Refining a helical minibinder against a DUF4920 domain

The target is a DUF4920 domain-containing protein from Sphingobacteriaceae, and the sequence used may be just one domain of it.

Target sequence: MKRNLLYIFFLSLTILSCTDRKKIRLHGFNNFKGVVLGDSVVNNNVRDLSAMLDLVQGGDREKVTIKGRVDNVAKDGANWLTIKLPNNDLMKVNFEDNNFSVPKDIKGKTVVLKGMAKADVLNIAQQKEIAQQIGLSKNAIDSIKSPKRIISFDAKGMVIL

Starting design: SEEEKLKEEIRELKDKINDVIDNPKDEPVYKEEDGEPTEEALQGLENAIQFKTFEALELKKKL

Predicted complex (target, then binder):
């Protein structure tokens, strides 16, 4: 039956096309060379750090993969690090949901991070509370006049390059 | 306590920033300018304050 042969041929072509694209992507983009911690990181949608500055304030967490230089690493068994953003703000990167500890000797190294990013806002009252906690002068506290944007990142995986 | 230690460290950093602003010619280890601190040196102090702020927030969550 000519229609049955054409149907089988068409179905085979469709399946092969989808499979080949997935295989090619996975085969061609599968590897960052470096120390892998947590979930694997695929090199096929790494965004520039400036993308963090474009996050919607107060929005839901957004899945993203970024590449950046480690600014500093938390001490005393805490499991977080900071990355300096292009506007010179620090982004705090947390690893609380992972079964690994961040190495303490990676300050200044380049990493690729896969995870969830969020932009939030500290209002004036929240900033003043923090300033009181850290012992700033009355003049410094009184100089807080506007909200401050905070960007945080929950990392599921990291590659240390 | 850890909280009091962090508060003291942040106060010391703030005092360094104030010293840089008030006495630019007397600051050690700054790139040379006409007695004013370099943008790079001020940025370094501000980043140190931001990092200590994250430490303070983590301690507050534990309390």
């Amino acid at each position: 039956m000519k229609r049955n042969l054409l149907y089988i041929f068409f179905l085979s072509l469709t399946i092969l096309s989808c499979t080949d694209r997935k295989k090619i992507r996975l085969h061609g983009f599968n590897n960052f060379k470096g120390v892998v911690l947590g979930d694997s990181v695929v090199n096929n949608n790494v965004r520039d750090l400036s993308a963090m500055l474009d996050l919607v304030q107060g929005g839901d967490r957004e899945k993203v993969t970024i590449k950046g230089r480690v600014d500093n690493v938390a001490k005393d068994g805490a499991n977080w690090l900071t990355i300096k953003l292009p506007n010179n703000d620090l982004m705090k990167v947390n690893f609380e949901d992972n079964n690994f500890s961040v190495p303490k000797d990676i300050k200044g190294k380049t990493v690729v991070l896969k995870g969830m990013a969020k932009a939030d806002v500290l209002n004036i009252a929240q900033q003043k509370e923090i300033a009181q906690q850290i012992g700033l002068s009355k003049n410094a506290i009184d100089s807080i006049k506007s909200p401050k944007r905070i960007i945080s990142f929950d990392a599921k995986g990291m590659v240390i390059l | 306590s850890e909280e009091e230690k962090l508060k003291e460290e942040i106060r010391e950093l703030k005092d360094k920033i104030n010293d840089v602003i008030d006495n630019p010619k007397d600051e050690p280890v700054y790139k040379e300018e006409d007695g004013e601190p370099t943008e790079e040196a001020l940025q370094g102090l501000e980043n140190a304050i931001q990092f200590k702020t994250f430490e303070a927030l983590e301690l507050k969550k534990k309390l």

The starting design is a 63-residue minibinder with two main helices, and it finds no position on the target that can be trusted. Each mutant is built from the incumbent, the best design so far, and compared with it. Changes are always to the binder, and target residues are identified as such. All structures and outcomes here are computed, and none has been confirmed by experiment.

1. Summary for Q50F with F51V: a predicted setback. These neighbours on helix 2 trade a polar amide for an aromatic ring, and a ring for a small branched side chain. Neither the starting design nor the mutant docks reliably, so there are no contacts to explain the loss, and it cannot be assigned to either change alone.

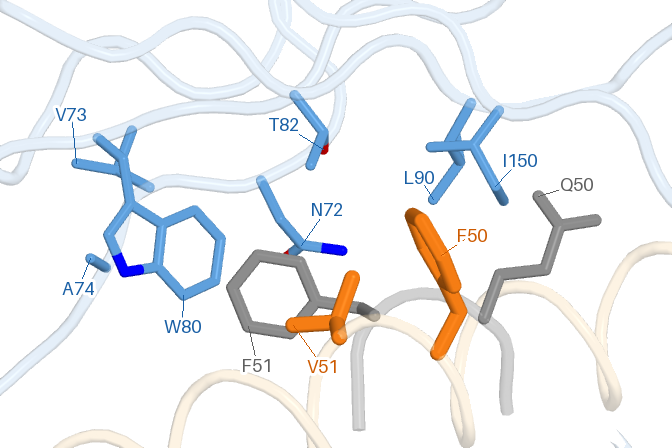
Q50F and F51V near target N72, W80, T82 and L90, with old side chains in gray, new ones in orange and target residues in blue, as in all the close-ups. These views use one predicted model apiece and draw its polar contacts as dashes; the text follows the consensus of the predictions, so the two can differ.

2. What F51M and F54Y together do to predicted binding, relative to the incumbent, is reduce it. One helix 2 phenylalanine becomes a flexible methionine, and the other, a turn away, gains a hydroxyl. The binder's placement remains uncertain, and the two effects cannot be separated.

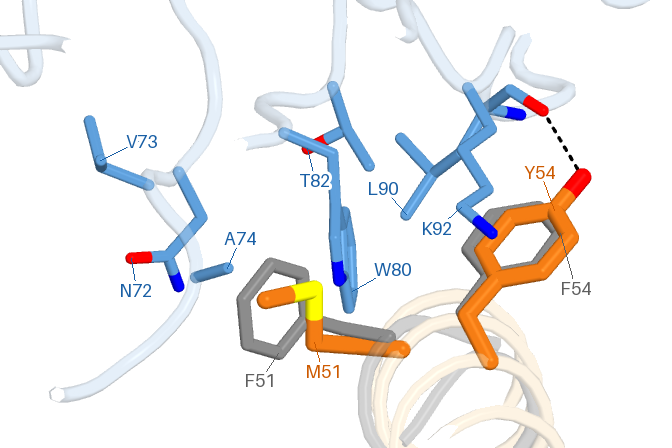
F51M and F54Y with target N72, W80, T82, L90 and K92.

3. The F54E change seems to hurt in the model. It replaces a large hydrophobic ring on helix 2 with a negative charge. The ring may offer a useful surface for packing, although without a dependable structure of either complex that is only a guess.

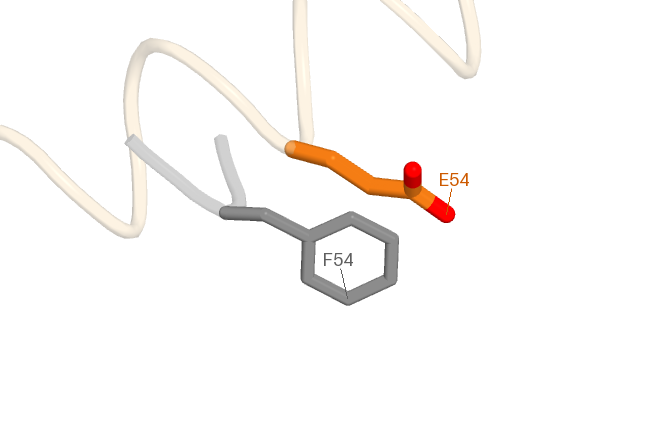
F54E, with the old binder superimposed on the new pose and no target residue near enough to draw.

4. For E3H, the prediction is a neutral change. Histidine takes the place of an acidic residue at the very beginning of helix 1. The binder still has no settled position, and the starting design remains the incumbent.

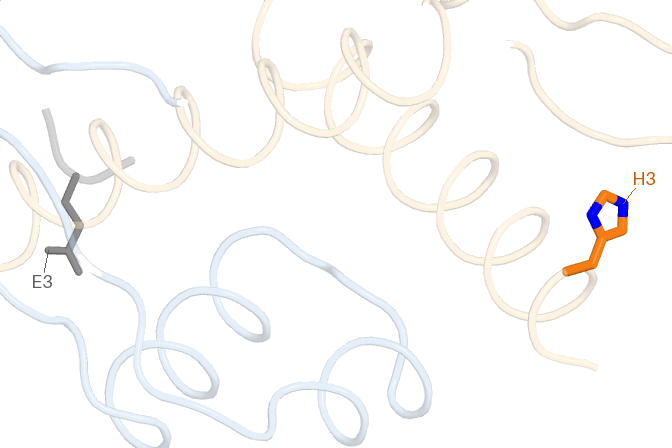
E3H, with the old binder overlaid on the new pose and no target residue within drawing range.

5. Relative to the incumbent, E55D lowers predicted binding. The charge at this helix 2 position is preserved, but the side chain is one carbon shorter. Aspartate has less reach than glutamate and is generally less comfortable within a helix. Either could matter, but the docking is too uncertain to tell.

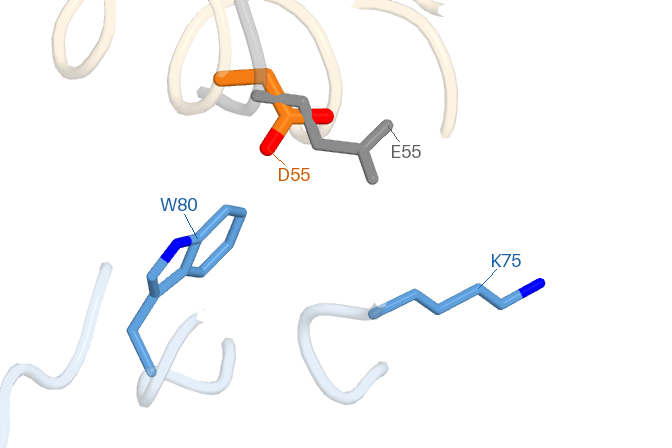
E55D beside target K75 and W80.

6. The N18D change appears to help in the model, and this mutant becomes the incumbent. It turns an amide on helix 1 into a carboxylate of nearly the same shape. The binder now has a credible placement, with helix 2 lying against target strand residues that include W80, L90 and K92. D18 itself makes no consistent contact with the target, so no direct interaction accounts for the gain.

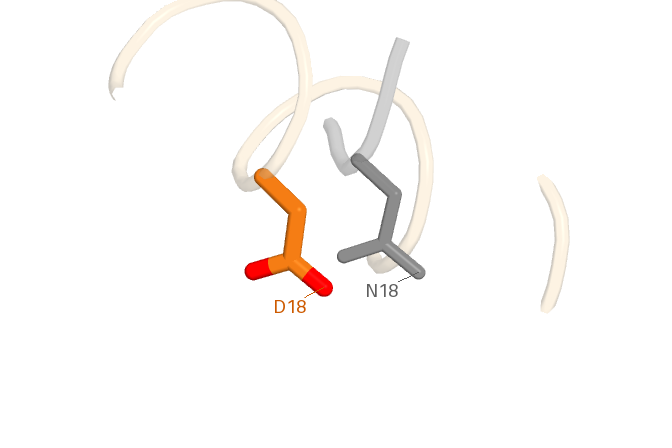
N18D, with no target residue close enough to be shown.

7. Summary for E58L: a large predicted setback. In the incumbent, E58 on helix 2 rests against target W80 and K92 and forms a salt bridge with that lysine, although the like charge of target E96 is also close. With leucine, the binder no longer docks reliably. The salt bridge is probably worth more than any relief from E96, and a hydrophobic side chain cannot supply it.

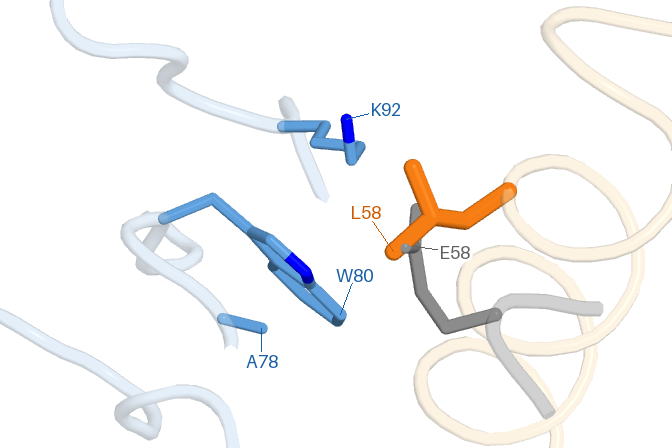
E58L with target A78, W80 and K92.

8. The effect of N47V on predicted binding is to reduce it sharply. N47, earlier on helix 2, lies against target L90, and valine might look like a natural partner for a leucine. Yet the mutant loses its defined placement. Valine branches close to the backbone, suits helices poorly and has no side-chain hydrogen bonding, any of which could contribute.

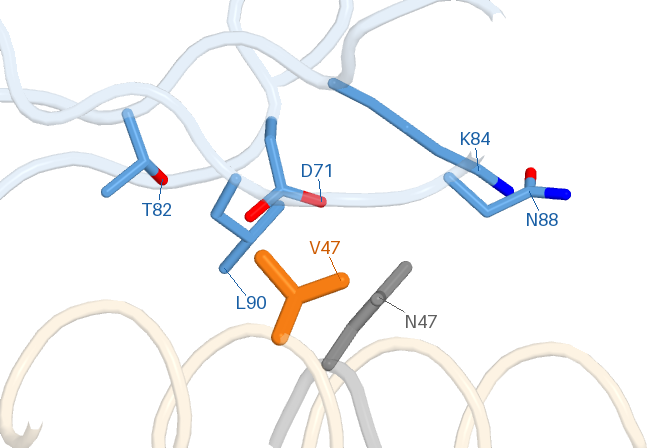
N47V superimposed on the earlier design's pose, with target T82, K84, N88 and L90.

9. The K52Y change seems to help greatly in the model, and it is carried forward with N18D. Neither the lysine nor the tyrosine at this helix 2 position holds a lasting contact with the target, so the differences lie elsewhere. On helix 1, K14 now meets target L136, and D18 sits against target S137 and hydrogen-bonds to it. On helix 2, Q50 gives up its packing and backbone hydrogen bond with target L90, and F51 leaves target V73. The tyrosine may act indirectly, by altering how the two helices sit and bringing helix 1 onto the target's loop.

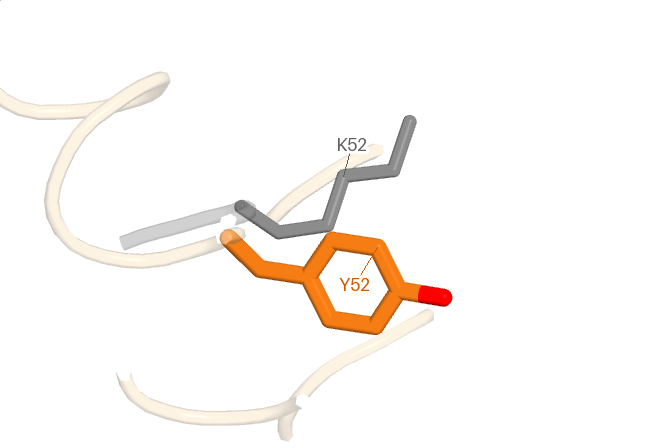
K52Y, with no target residue lying near enough to draw.

10. For F51I, the computed result is a setback. The incumbent's F51 covers target N72, W80 and T82. Isoleucine keeps N72 and T82 and picks up L90, but it loses W80, and the binder's Q50 loses a hydrogen bond to target K148. Being hydrophobic is apparently not enough here: the broad, flat ring seems better shaped to reach the tryptophan.

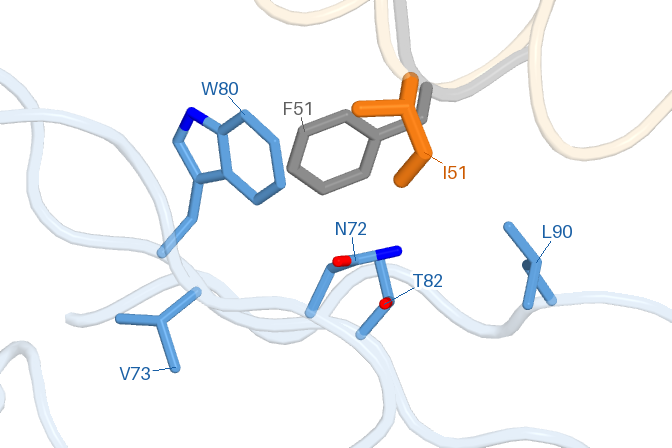
F51I among target N72, V73, W80, T82 and L90.

11. What I10V and A56G together do to predicted binding is weaken it severely. Both trim side chains facing target I134, one from each helix. Position 10 only grazes that residue before and after, while the firm contact made by A56 fades to a light touch with glycine. F51 regains target V73, but D18 stops packing against target S137 and D22 loses a hydrogen bond to target N139. Glycine both removes a methyl group and loosens helices, which makes it a plausible cause, though the pairing leaves this unproven.

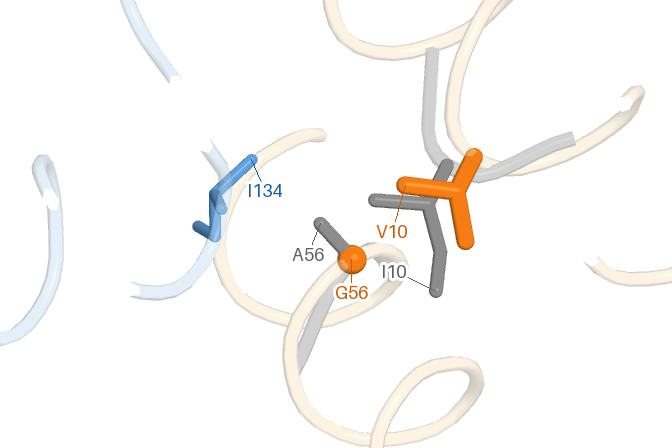
I10V and A56G with target I134.

12. The E58A change seems to hurt predicted binding. Alanine is too short to reach target K92 and only brushes target W80, so the salt bridge and most of the packing disappear. The hydrogen bond from Q50 to target K148 goes too. The binder's K61 is no longer close to the like charge of target K92, but that relief evidently does not make up for the losses.

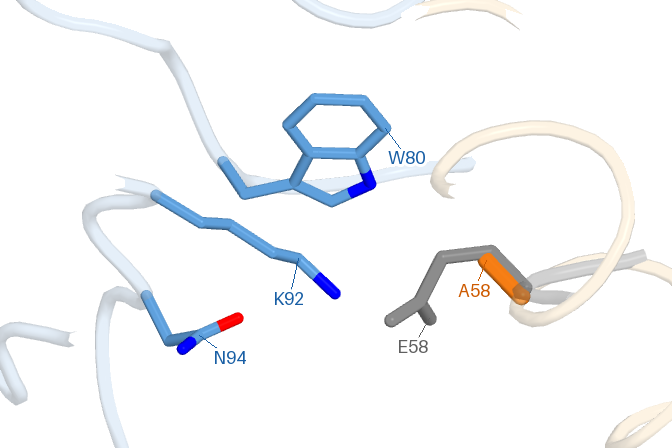
E58A with target W80, K92 and N94.

13. Summary for E58N: a setback in the model. Asparagine is polar, but it is uncharged and shorter than glutamate, and it makes only glancing contact with target A78 and W80. As with alanine, the salt bridge, the Q50 bond to target K148 and the K61 repulsion all vanish. A new hydrogen bond from Q43 to target D89 does not compensate. Polarity alone appears to be no substitute for glutamate's charge and reach.

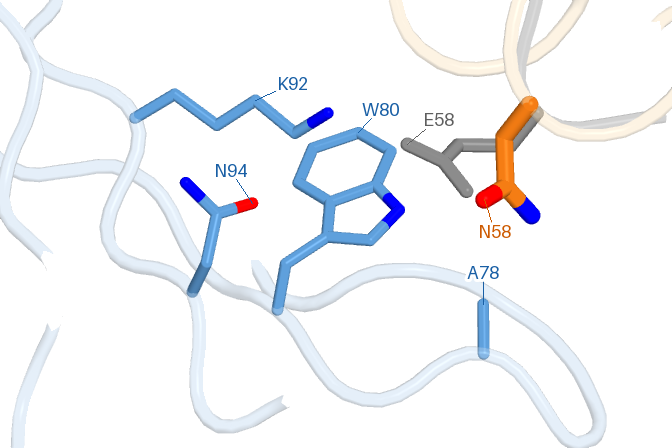
E58N with target A78, W80, K92 and N94.

14. On its own, F51M reduces predicted binding relative to the incumbent. Methionine keeps contact with target N72 and W80 but lets go of T82. Elsewhere, the binder's L45 and E46 pick up target L5 and F9, respectively, without rescuing the mutant. Isoleucine and methionine each preserve a different part of the phenylalanine's footprint, which suggests that the ring is valuable because it spans the whole patch.

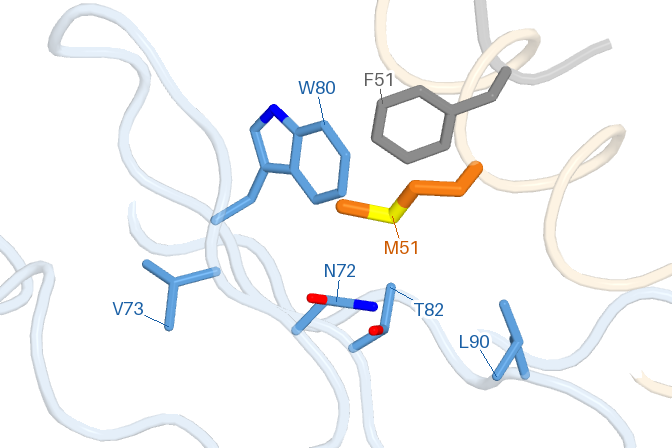
F51M among target N72, V73, W80, T82 and L90.

15. The E58R change appears to hurt badly in the model. It puts a positive charge where glutamate pairs with target K92, and the complex can no longer be placed with any assurance. Repulsion is a likely contributor. With leucine, alanine and asparagine also faring worse, the common thread at position 58 is loss of the negative charge.

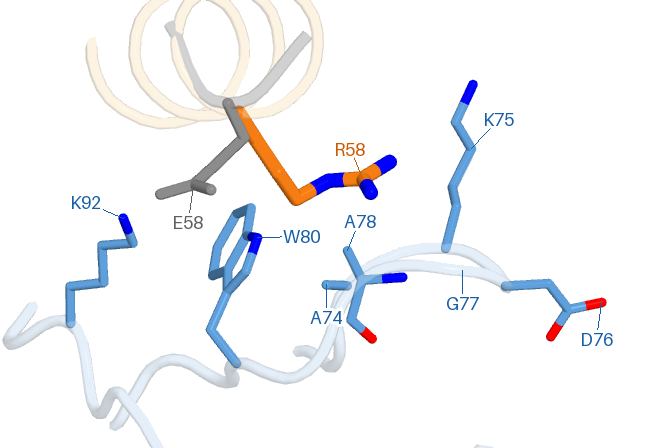
E58R overlaid on the earlier design's pose, with target K75, D76, A78, W80 and K92.

16. For K14A with F54W, the prediction is a large improvement, and both changes join the incumbent. On helix 2, tryptophan retains the phenylalanine's contacts with target W80, T82 and K92 and extends to L90. On helix 1, K14 lay against target G135 and L136, whereas alanine only skims those two and I134. In addition, I10 now packs firmly against target I134, and Q43 hydrogen-bonds to target D89. The larger ring may fill the strand surface better, and the smaller residue may let helix 1 settle closer, but neither change can be credited separately.

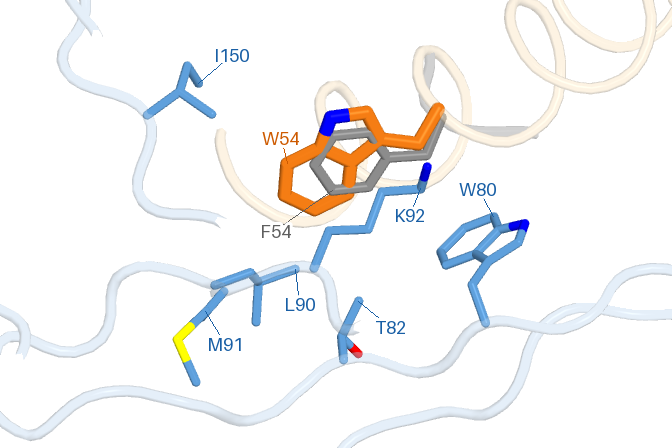
F54W with target W80, T82, L90, M91, K92 and I150.

17. What A14I does to predicted binding, relative to the new incumbent, is reduce it. Isoleucine turns alanine's light touches into full contacts with target I134, G135 and L136. However, I10 comes away from target I134, and D18 loses both its packing on target L136 and its hydrogen bond to the backbone of S137. The extra bulk seems to prop helix 1 away from the loop, improving one residue's contacts at its neighbours' expense.

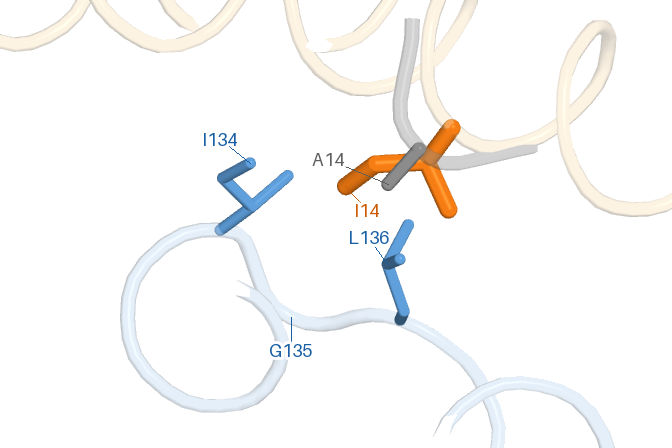
A14I against target I134, G135 and L136.

18. The T53F change seems to hurt in the model. T53 on helix 2 sits at the edge of contact with target I130 and I134. Phenylalanine packs against both, and A14 also gains a firmer contact with I134. These additions look favorable and do not explain the decline, though the ring may crowd a space that is already well filled.

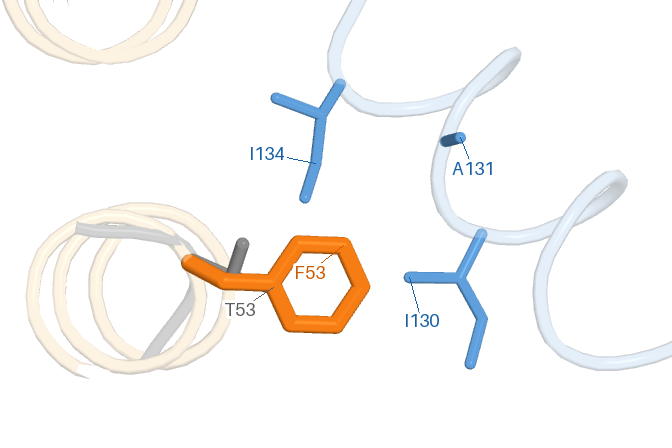
T53F with target I130, A131 and I134.

The best design overall is the one from mutant 16, carrying K14A, N18D, K52Y and F54W. It is predicted to bind far better than the starting design, and its interface is modelled with confidence.

Final design: SEEEKLKEEIRELADKIDDVIDNPKDEPVYKEEDGEPTEEALQGLENAIQFYTWEALELKKKL

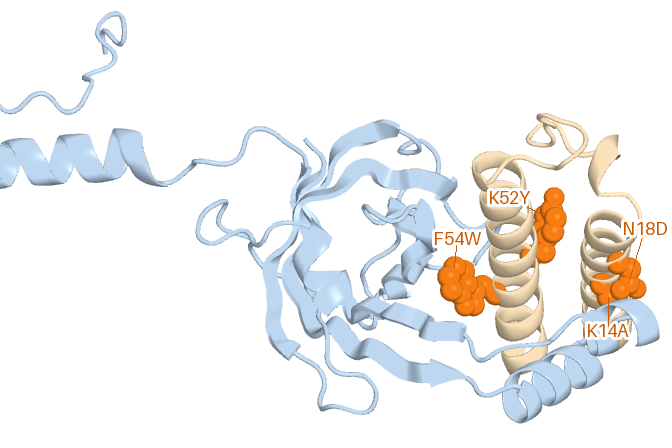
The whole final complex, with the target in pale blue, the binder in pale orange and the side chains that differ from the start as orange spheres.

The predictions favor a binder that holds two regions of this target at once. The first is the strand surface around target W80, T82, L90 and K92, which suits large aromatic side chains on helix 2: phenylalanine at 51 and, in the best design, tryptophan at 54. Glutamate at 58 supplies the negative charge for target K92, and E55 adds packing on target W80. Polar residues secure the edge of this surface, with Q43 and N47 hydrogen-bonding to the backbone of target N88, and E46 and Q50 engaging target K148.

The second region is the helix and loop stretch from target I130 to A140. The binder's I10, A56 and L57 gather around target I134, while I17 meets target L136 and I21 meets target A140. Hydrogen bonds run from D18 to target S137, from D22 to target N139 and from K60 to the backbone of target Q133. Alanine is preferred to isoleucine at 14, and tyrosine is favored at 52 despite having no stable contact of its own.

The predictions argue against removing or reversing the charge at 58, replacing the ring at 51 with an aliphatic side chain, putting valine at 47, or trimming 10 and 56 together. They also discourage added bulk at 14 and 53, where more local packing comes with weaker predicted binding.